# A minibinder against a putative pre-16S rRNA nuclease

The binder covers a mostly helical surface of the putative pre-16S rRNA nuclease from Corynebacterium glutamicum, along with an adjoining strand and nearby loops. It is a 71-residue minibinder with four helices, the first of which supplies most of its contacts.

Target sequence: MKVSADTPGHDDPGPGRRLGLDVGTVRIGVAASDRDAKLAMPVETVPRETGFKGPDLADIDRLVAIVEEYNAVEVIVGLPTDLQGNGSASVKHAKEIAFRVRRRLTNAGKNIPVRLGDERLTTVVATQALRASGVSEKAGRKVIDQAAAVEILQTWLDARTRALEPQSTDTQDFDEKGNFPG

Starting binder sequence: MSKLLYQINIAITILFNWKDFSPKEQENVKKLVKFFDEVLDTEEILKKFQKNSTLYLVLKKFKKIMKEVLK

All structures and changes in binding described here are computed, and none has been confirmed by measurement. Each round makes substitutions in the baseline, the best binder so far, which is initially the starting design.

## The first helix and its flanks

Does binding get better or worse with asparagine in place of Tyr6, phenylalanine in place of Ile12 and leucine in place of Asp20?

Far worse, the prediction says. In the baseline, Tyr6 hydrogen-bonds to the target's Thr122 and lies against Val125 and Glu151, Ile12 rests on target Met41, and Asp20 forms a salt bridge with target Lys142. The variant cannot be placed reliably, so its contacts are unknown. Leucine cannot keep the salt bridge, but any of the substitutions could be responsible.

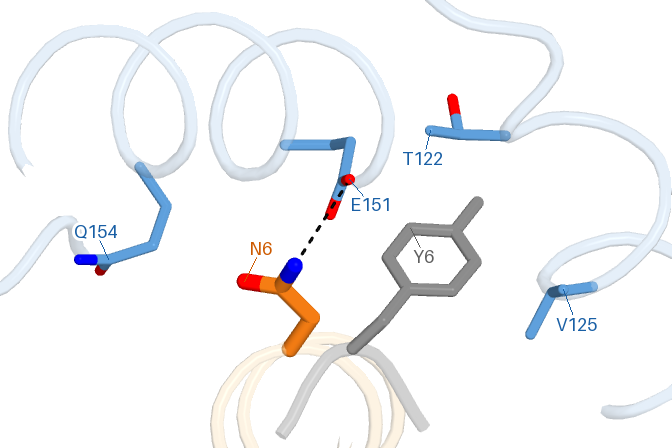
Asparagine (orange) in place of Tyr6 (gray), with target Thr122, Val125, Glu151 and Gln154 in blue. These views use one predicted model apiece and draw its polar contacts as dashes; the description keeps to bonds found in a majority of the models.

Would passing over glutamate in place of Lys61 mean missing a better binder?

Yes, it is predicted to bind better, and it enters the baseline. On the fourth helix, Lys61 touches target Met41, while glutamate touches both Met41 and Leu39. Elsewhere, binder Phe21 gains target Ala139 and binder Ile14 loses Ala129. Broader packing may help, but no new salt bridge appears to explain a preference for negative charge.

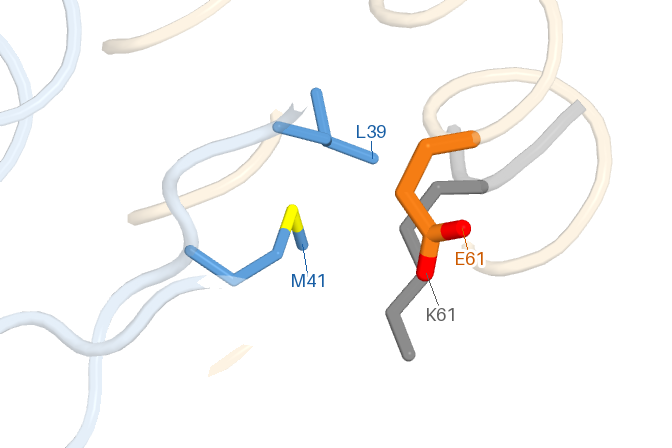
Glutamate in place of Lys61, beside target Leu39 and Met41.

Can a variant with leucine in place of Tyr6, histidine in place of Phe16 and phenylalanine in place of Leu32 out-bind the baseline?

Yes, by prediction, and all three are carried forward. Leu6 keeps tyrosine's contact with target Val125 but gives up Leu121 and the hydrogen bond to Thr122. His16 lies on target Pro42 and Val43, as phenylalanine does, and its polar ring adds a hydrogen bond to the Val43 backbone. Phe32 covers target Ala132 as well as Ser133, and binder Val29 gains a backbone hydrogen bond with Ser133. The credit belongs to the set.

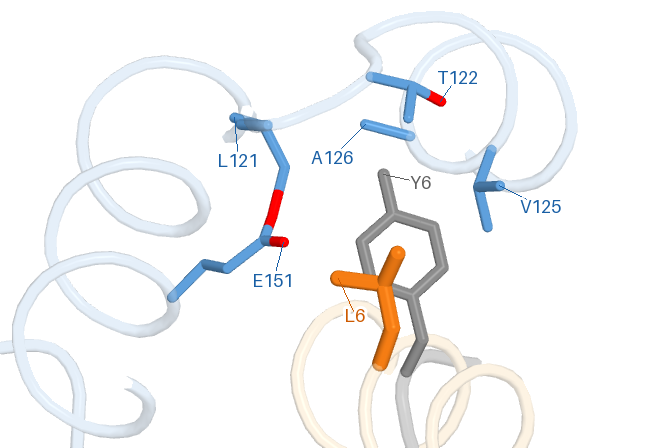
Leucine in place of Tyr6, with target Leu121, Thr122, Val125, Ala126 and Glu151.

## The second helix and the target around Ser133

Should methionine in place of Phe32 go forward?

No, it is predicted to weaken binding. Methionine keeps target Ser133 but loses Ala132, and the backbone bond from binder Val29 disappears. A broad, rigid ring probably covers these small target residues better than a flexible chain does.

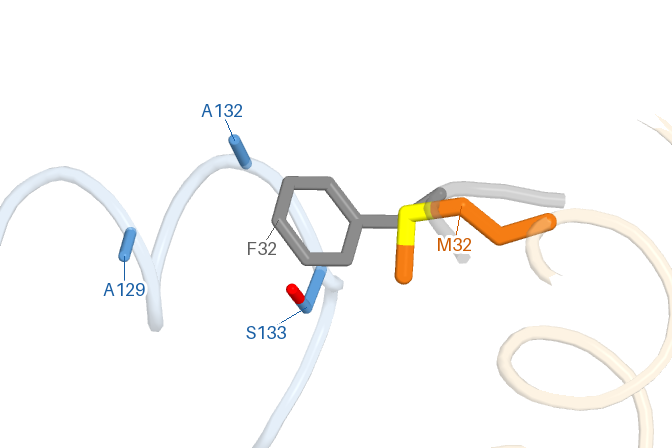
Methionine in place of Phe32, near target Ala129, Ala132 and Ser133.

How do lysine in place of Leu5, aspartate in place of His16 and valine in place of Phe32 alter the interaction?

The modelled interaction is greatly diminished, with no dependable binding pose. Baseline Leu5 only grazes target Gln154 and Asp158, whereas His16 and Phe32 are well engaged. Aspartate would bring a charge to the nonpolar Pro42 and Val43, and valine may be too short to span Ala132 and Ser133, though neither effect is isolated.

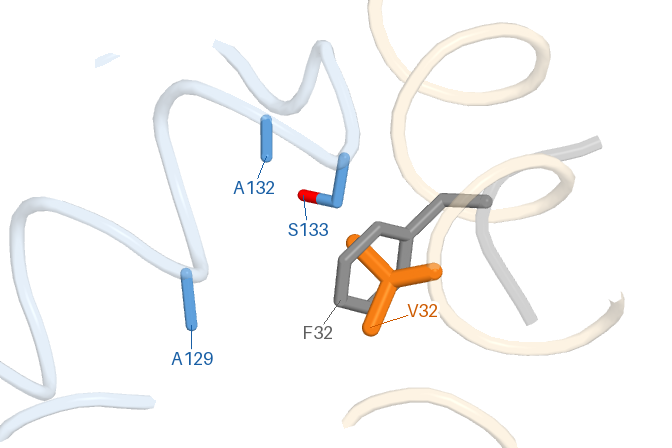
Valine in place of Phe32, with the variant laid onto the earlier design's pose, near target Ala129, Ala132 and Ser133.

Is binding better or worse with leucine in place of His16, asparagine in place of Val29 and glutamine in place of Phe32?

Much worse, most likely, and the computed pose is too uncertain to read contacts from. Leucine's side chain cannot hydrogen-bond to target Val43 as histidine's does. The other substitutions put polar groups where Val29 and Phe32 meet target Ser133. Disturbing both patches at once may explain the decline.

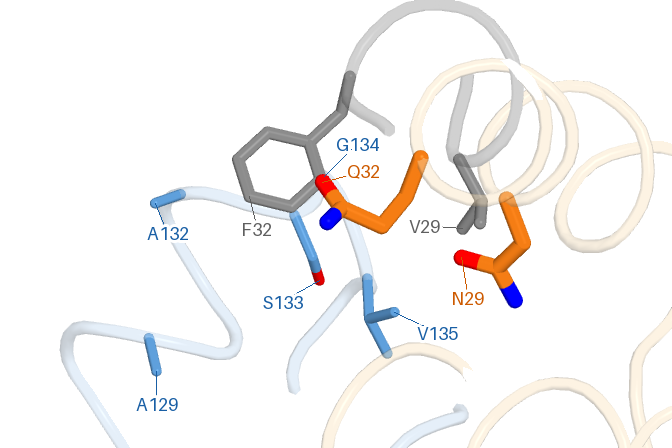
Glutamine in place of Phe32 and asparagine in place of Val29, with target Ala129, Ala132, Ser133, Gly134 and Val135.

## The first helix against Val125 and Val150

Would skipping tyrosine in place of Ser2, leucine in place of Ile10 and tyrosine in place of Leu57 mean missing a better binder?

No, predicted binding falls steeply. Tyr2 gains a hydrogen bond to the backbone of target Arg120, where serine has no lasting contact. Tyr57 only skims target Leu39, while leucine skims Lys38 too. Leu10 keeps target Ala126 and Ala129 but trades Val125 for Leu130. Isoleucine's shape may fit better here, although the other substitutions could share the blame.

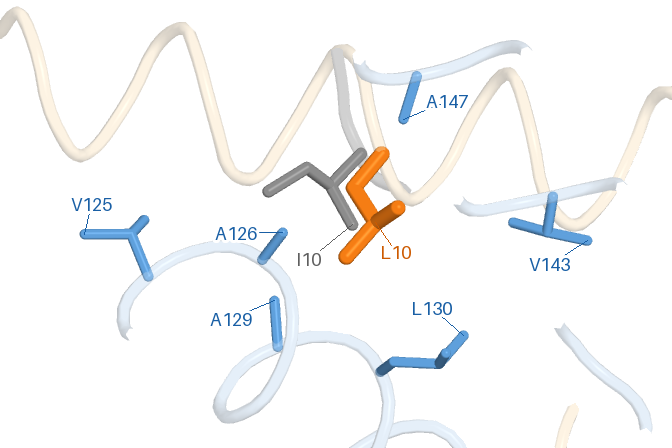
Leucine in place of Ile10, among target Val125, Ala126, Ala129, Leu130, Val143 and Ala147.

Can lysine in place of Asn9 out-bind the baseline?

No, it is predicted to fall far short. Asn9 rests on target Val150. Lysine leaves that residue and hydrogen-bonds to Gln154, and the bond between binder Val29 and target Ser133 is lost. A charged group probably suits the surface around Val150 poorly, even with a new hydrogen bond.

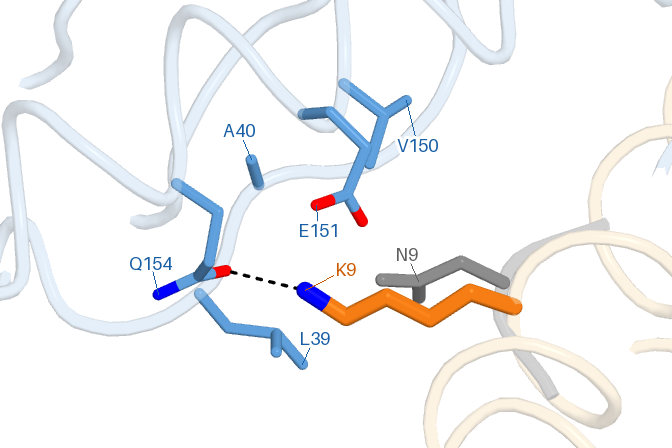
Lysine in place of Asn9, with target Leu39, Ala40, Val150, Glu151 and Gln154.

Should threonine in place of Ile10 be adopted?

No, it is expected to undermine binding severely. Threonine keeps target Ala126 and Ala129 but loses Val125. Binder Leu6 gains Glu151 and binder Ile14 gains Ser133, while the Val29 backbone bond goes. Threonine branches like isoleucine but is smaller and more polar. Since Leu10 also loses Val125, this site seems to need both nonpolar bulk and the shape to reach that residue.

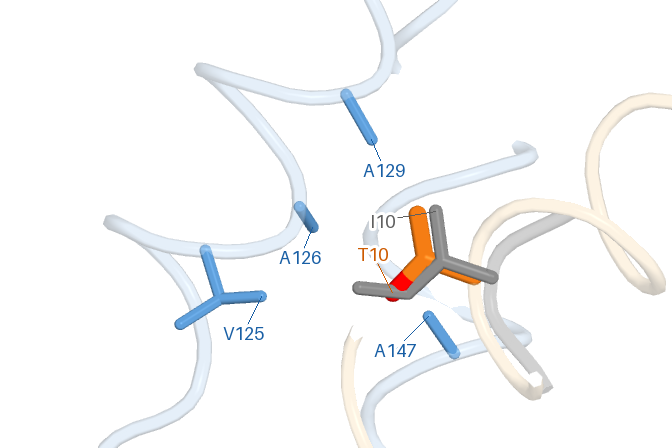
Threonine in place of Ile10, with target Val125, Ala126, Ala129 and Ala147.

What does leucine in place of Asn9 do to the interaction?

It enhances the predicted interaction and joins the baseline. Leucine keeps asparagine's contact with target Val150 and extends to Gln154. Binder Leu6 also gains Glu151, and binder Ile14 gains Ala129. With leucine ahead of asparagine and lysine far behind, the likely preference is for a nonpolar side chain covering Val150.

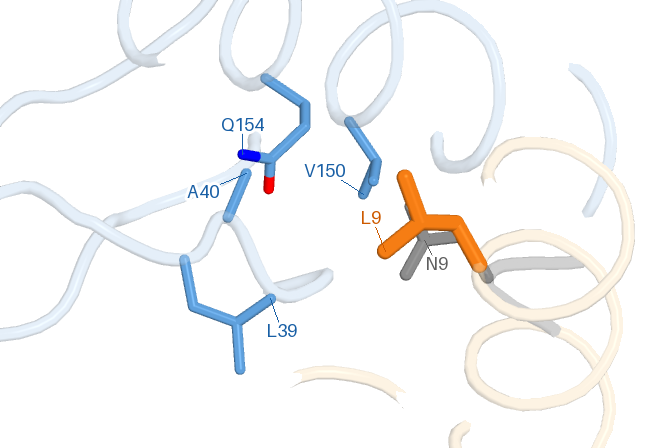
Leucine in place of Asn9, with target Leu39, Ala40, Val150 and Gln154.

## Along the sides of the first helix

Is the binder's hold on the target stronger or weaker with only lysine in place of Leu5?

Neither, the prediction suggests, so the baseline keeps leucine. Lysine turns a glancing contact with target Gln154 and Asp158 into a salt bridge with Asp158. At the interface's edge, water may compete too well for the pair to add much. The earlier decline involving Lys5 therefore probably owes more to Asp16, Val32 or both.

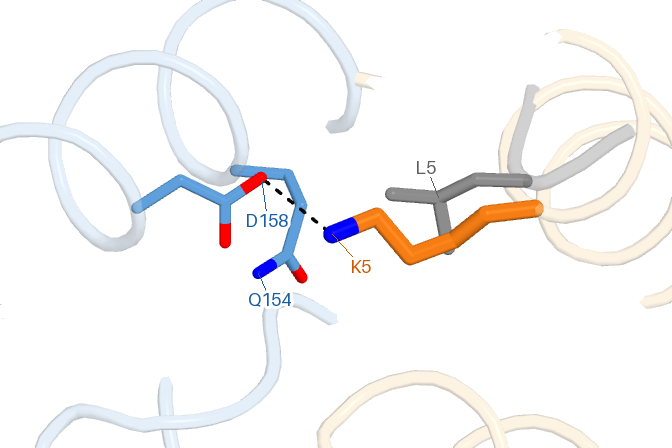
Lysine in place of Leu5, beside target Gln154 and Asp158.

Would leaving out valine in place of Leu6, tryptophan in place of Gln7 and tryptophan in place of Ile12 mean missing a better binder?

No, computed binding drops sharply. Val6 keeps target Val125 and gains Ala126 but loses Thr122 and Glu151. Trp7 spreads over target Gln128, Ala129 and Ala132, where glutamine merely brushes Val125, and Trp12 adds Leu39 to Met41 and Pro42.

The rest of the helix changes partners too. Ile10 gains target Ala129 and Leu130, and Ile14 gains Val143, but Leu9 loses Gln154, Ile10 loses Val125 and Thr13 loses Ala147. The large rings may push the helix out of its seat.

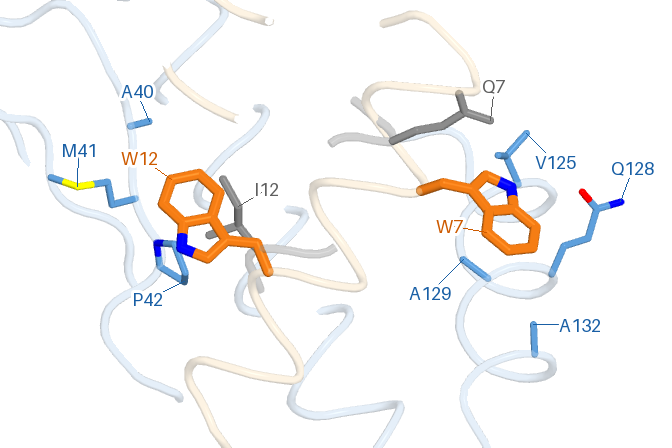
Tryptophans in place of Ile12 and Gln7, with target Ala40, Met41, Pro42, Val125, Gln128, Ala129 and Ala132.

Can phenylalanine in place of Ile12, alone, out-bind the baseline?

No, it falls short in the prediction. Both side chains touch target Met41 and Pro42, and binder His16 even gains a hydrogen bond to the Pro42 backbone, so the contacts do not explain the loss. Every variant with an aromatic residue here fares worse, which suggests limited room.

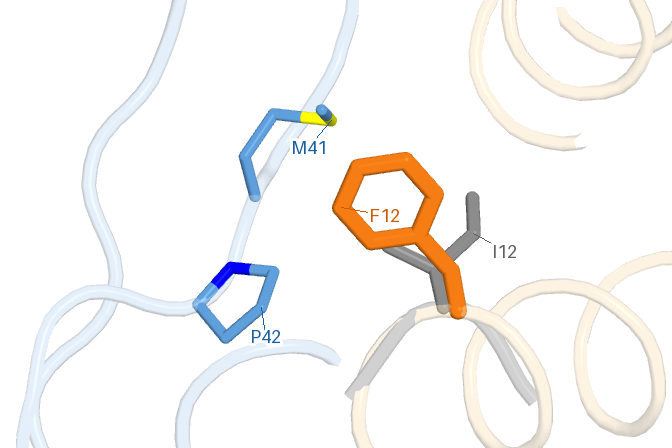
Phenylalanine in place of Ile12, against target Met41 and Pro42.

## The fourth helix and the periphery

Should serine in place of Val33, alanine in place of Phe49 and valine in place of Thr54 go forward?

Yes, together they are predicted to boost binding, and the variant becomes the baseline. Positions 33 and 49 have no stable target contact before or after. Val54 brushes target Lys38, Gln154 and Asp158, as threonine does, and also Leu39. Binder Ile14 gains Ser133, while the Val29 backbone bond is lost, so that bond appears dispensable. These small shifts leave the gain unexplained, and an effect on the binder's own fold is possible.

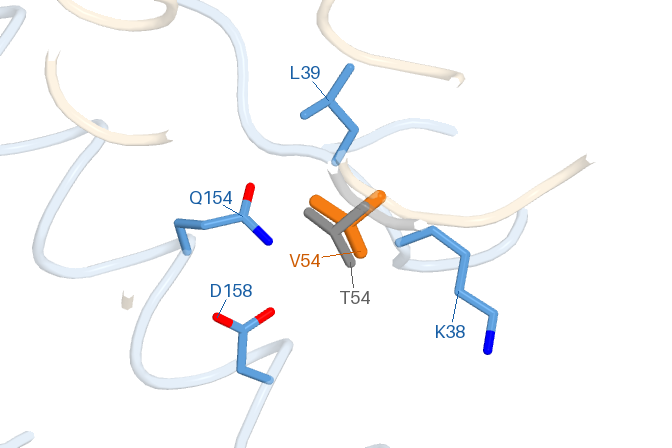
Valine in place of Thr54, near target Lys38, Leu39, Gln154 and Asp158.

How does alanine in place of Val58 affect the interaction?

The predicted interaction is essentially unaltered, and valine stays. Valine sits against target Leu39, which the shorter alanine hardly reaches, so this contact probably contributes little.

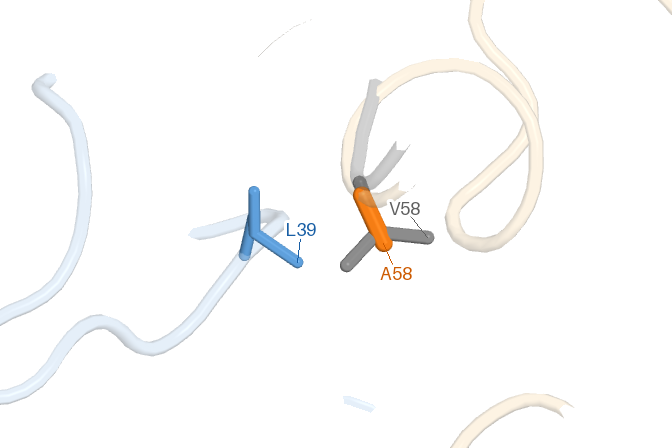
Alanine in place of Val58, beside target Leu39.

Does binding get better or worse with asparagine in place of Ile45, proline in place of Ser53 and lysine in place of Glu61?

Neither, by prediction, so the baseline stands. Positions 45 and 53 have no persistent target contact in either form. Lys61 keeps target Met41 and loses Leu39, while binder Val29 regains its bond to Ser133 and binder Ile14 loses that residue. Glutamate's earlier advantage may depend on context or be offset by the other substitutions.

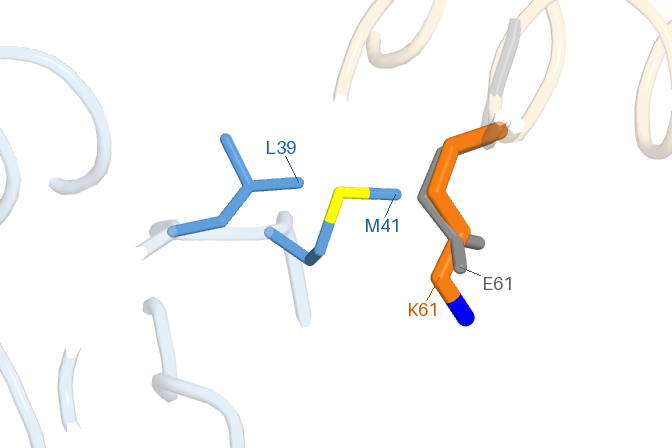
Lysine in place of Glu61, beside target Leu39 and Met41.

## What this target wants

The best design is the last baseline, which carries Leu6, Leu9, His16, Phe32, Ser33, Ala49, Val54 and Glu61. It is predicted to bind far better than the starting design, with a confidently modelled interface.

Final binder sequence: MSKLLLQILIAITILHNWKDFSPKEQENVKKFSKFFDEVLDTEEILKKAQKNSVLYLVLKEFKKIMKEVLK

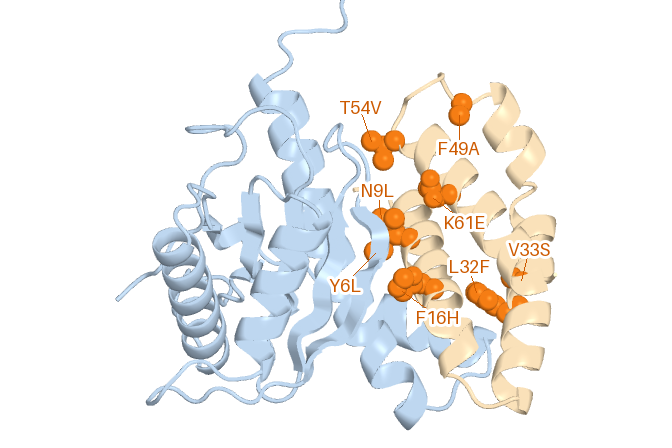
The final complex, with the target pale blue, the binder pale orange and side chains that differ from the start as orange spheres.

The predictions favor medium-sized nonpolar side chains along the first helix: Leu9 on target Val150, Ile10 on Val125 and Ala126, and Ile12 on Met41 and Pro42. They also favor an aromatic ring at binder position 32, over target Ala132 and Ser133. Leu6 on target Val125 and His16 at the Val43 backbone are supported only as part of a set, and Glu61 helps in one context.

Binder Thr13, Ile14 and Phe21 add packing, while Asn17, Asp20 and Glu25 make polar links to target Gln146, Lys142 and Ser136, respectively. None of these is tested alone. Binder positions 5 and 58 tolerate the substitutions tried.

The predictions argue against lysine at binder position 9, a smaller polar residue at 10, aromatic bulk at 12 and giving up the ring at 32. On this surface, well-fitted packing appears to count for more than an extra hydrogen bond or a peripheral salt bridge.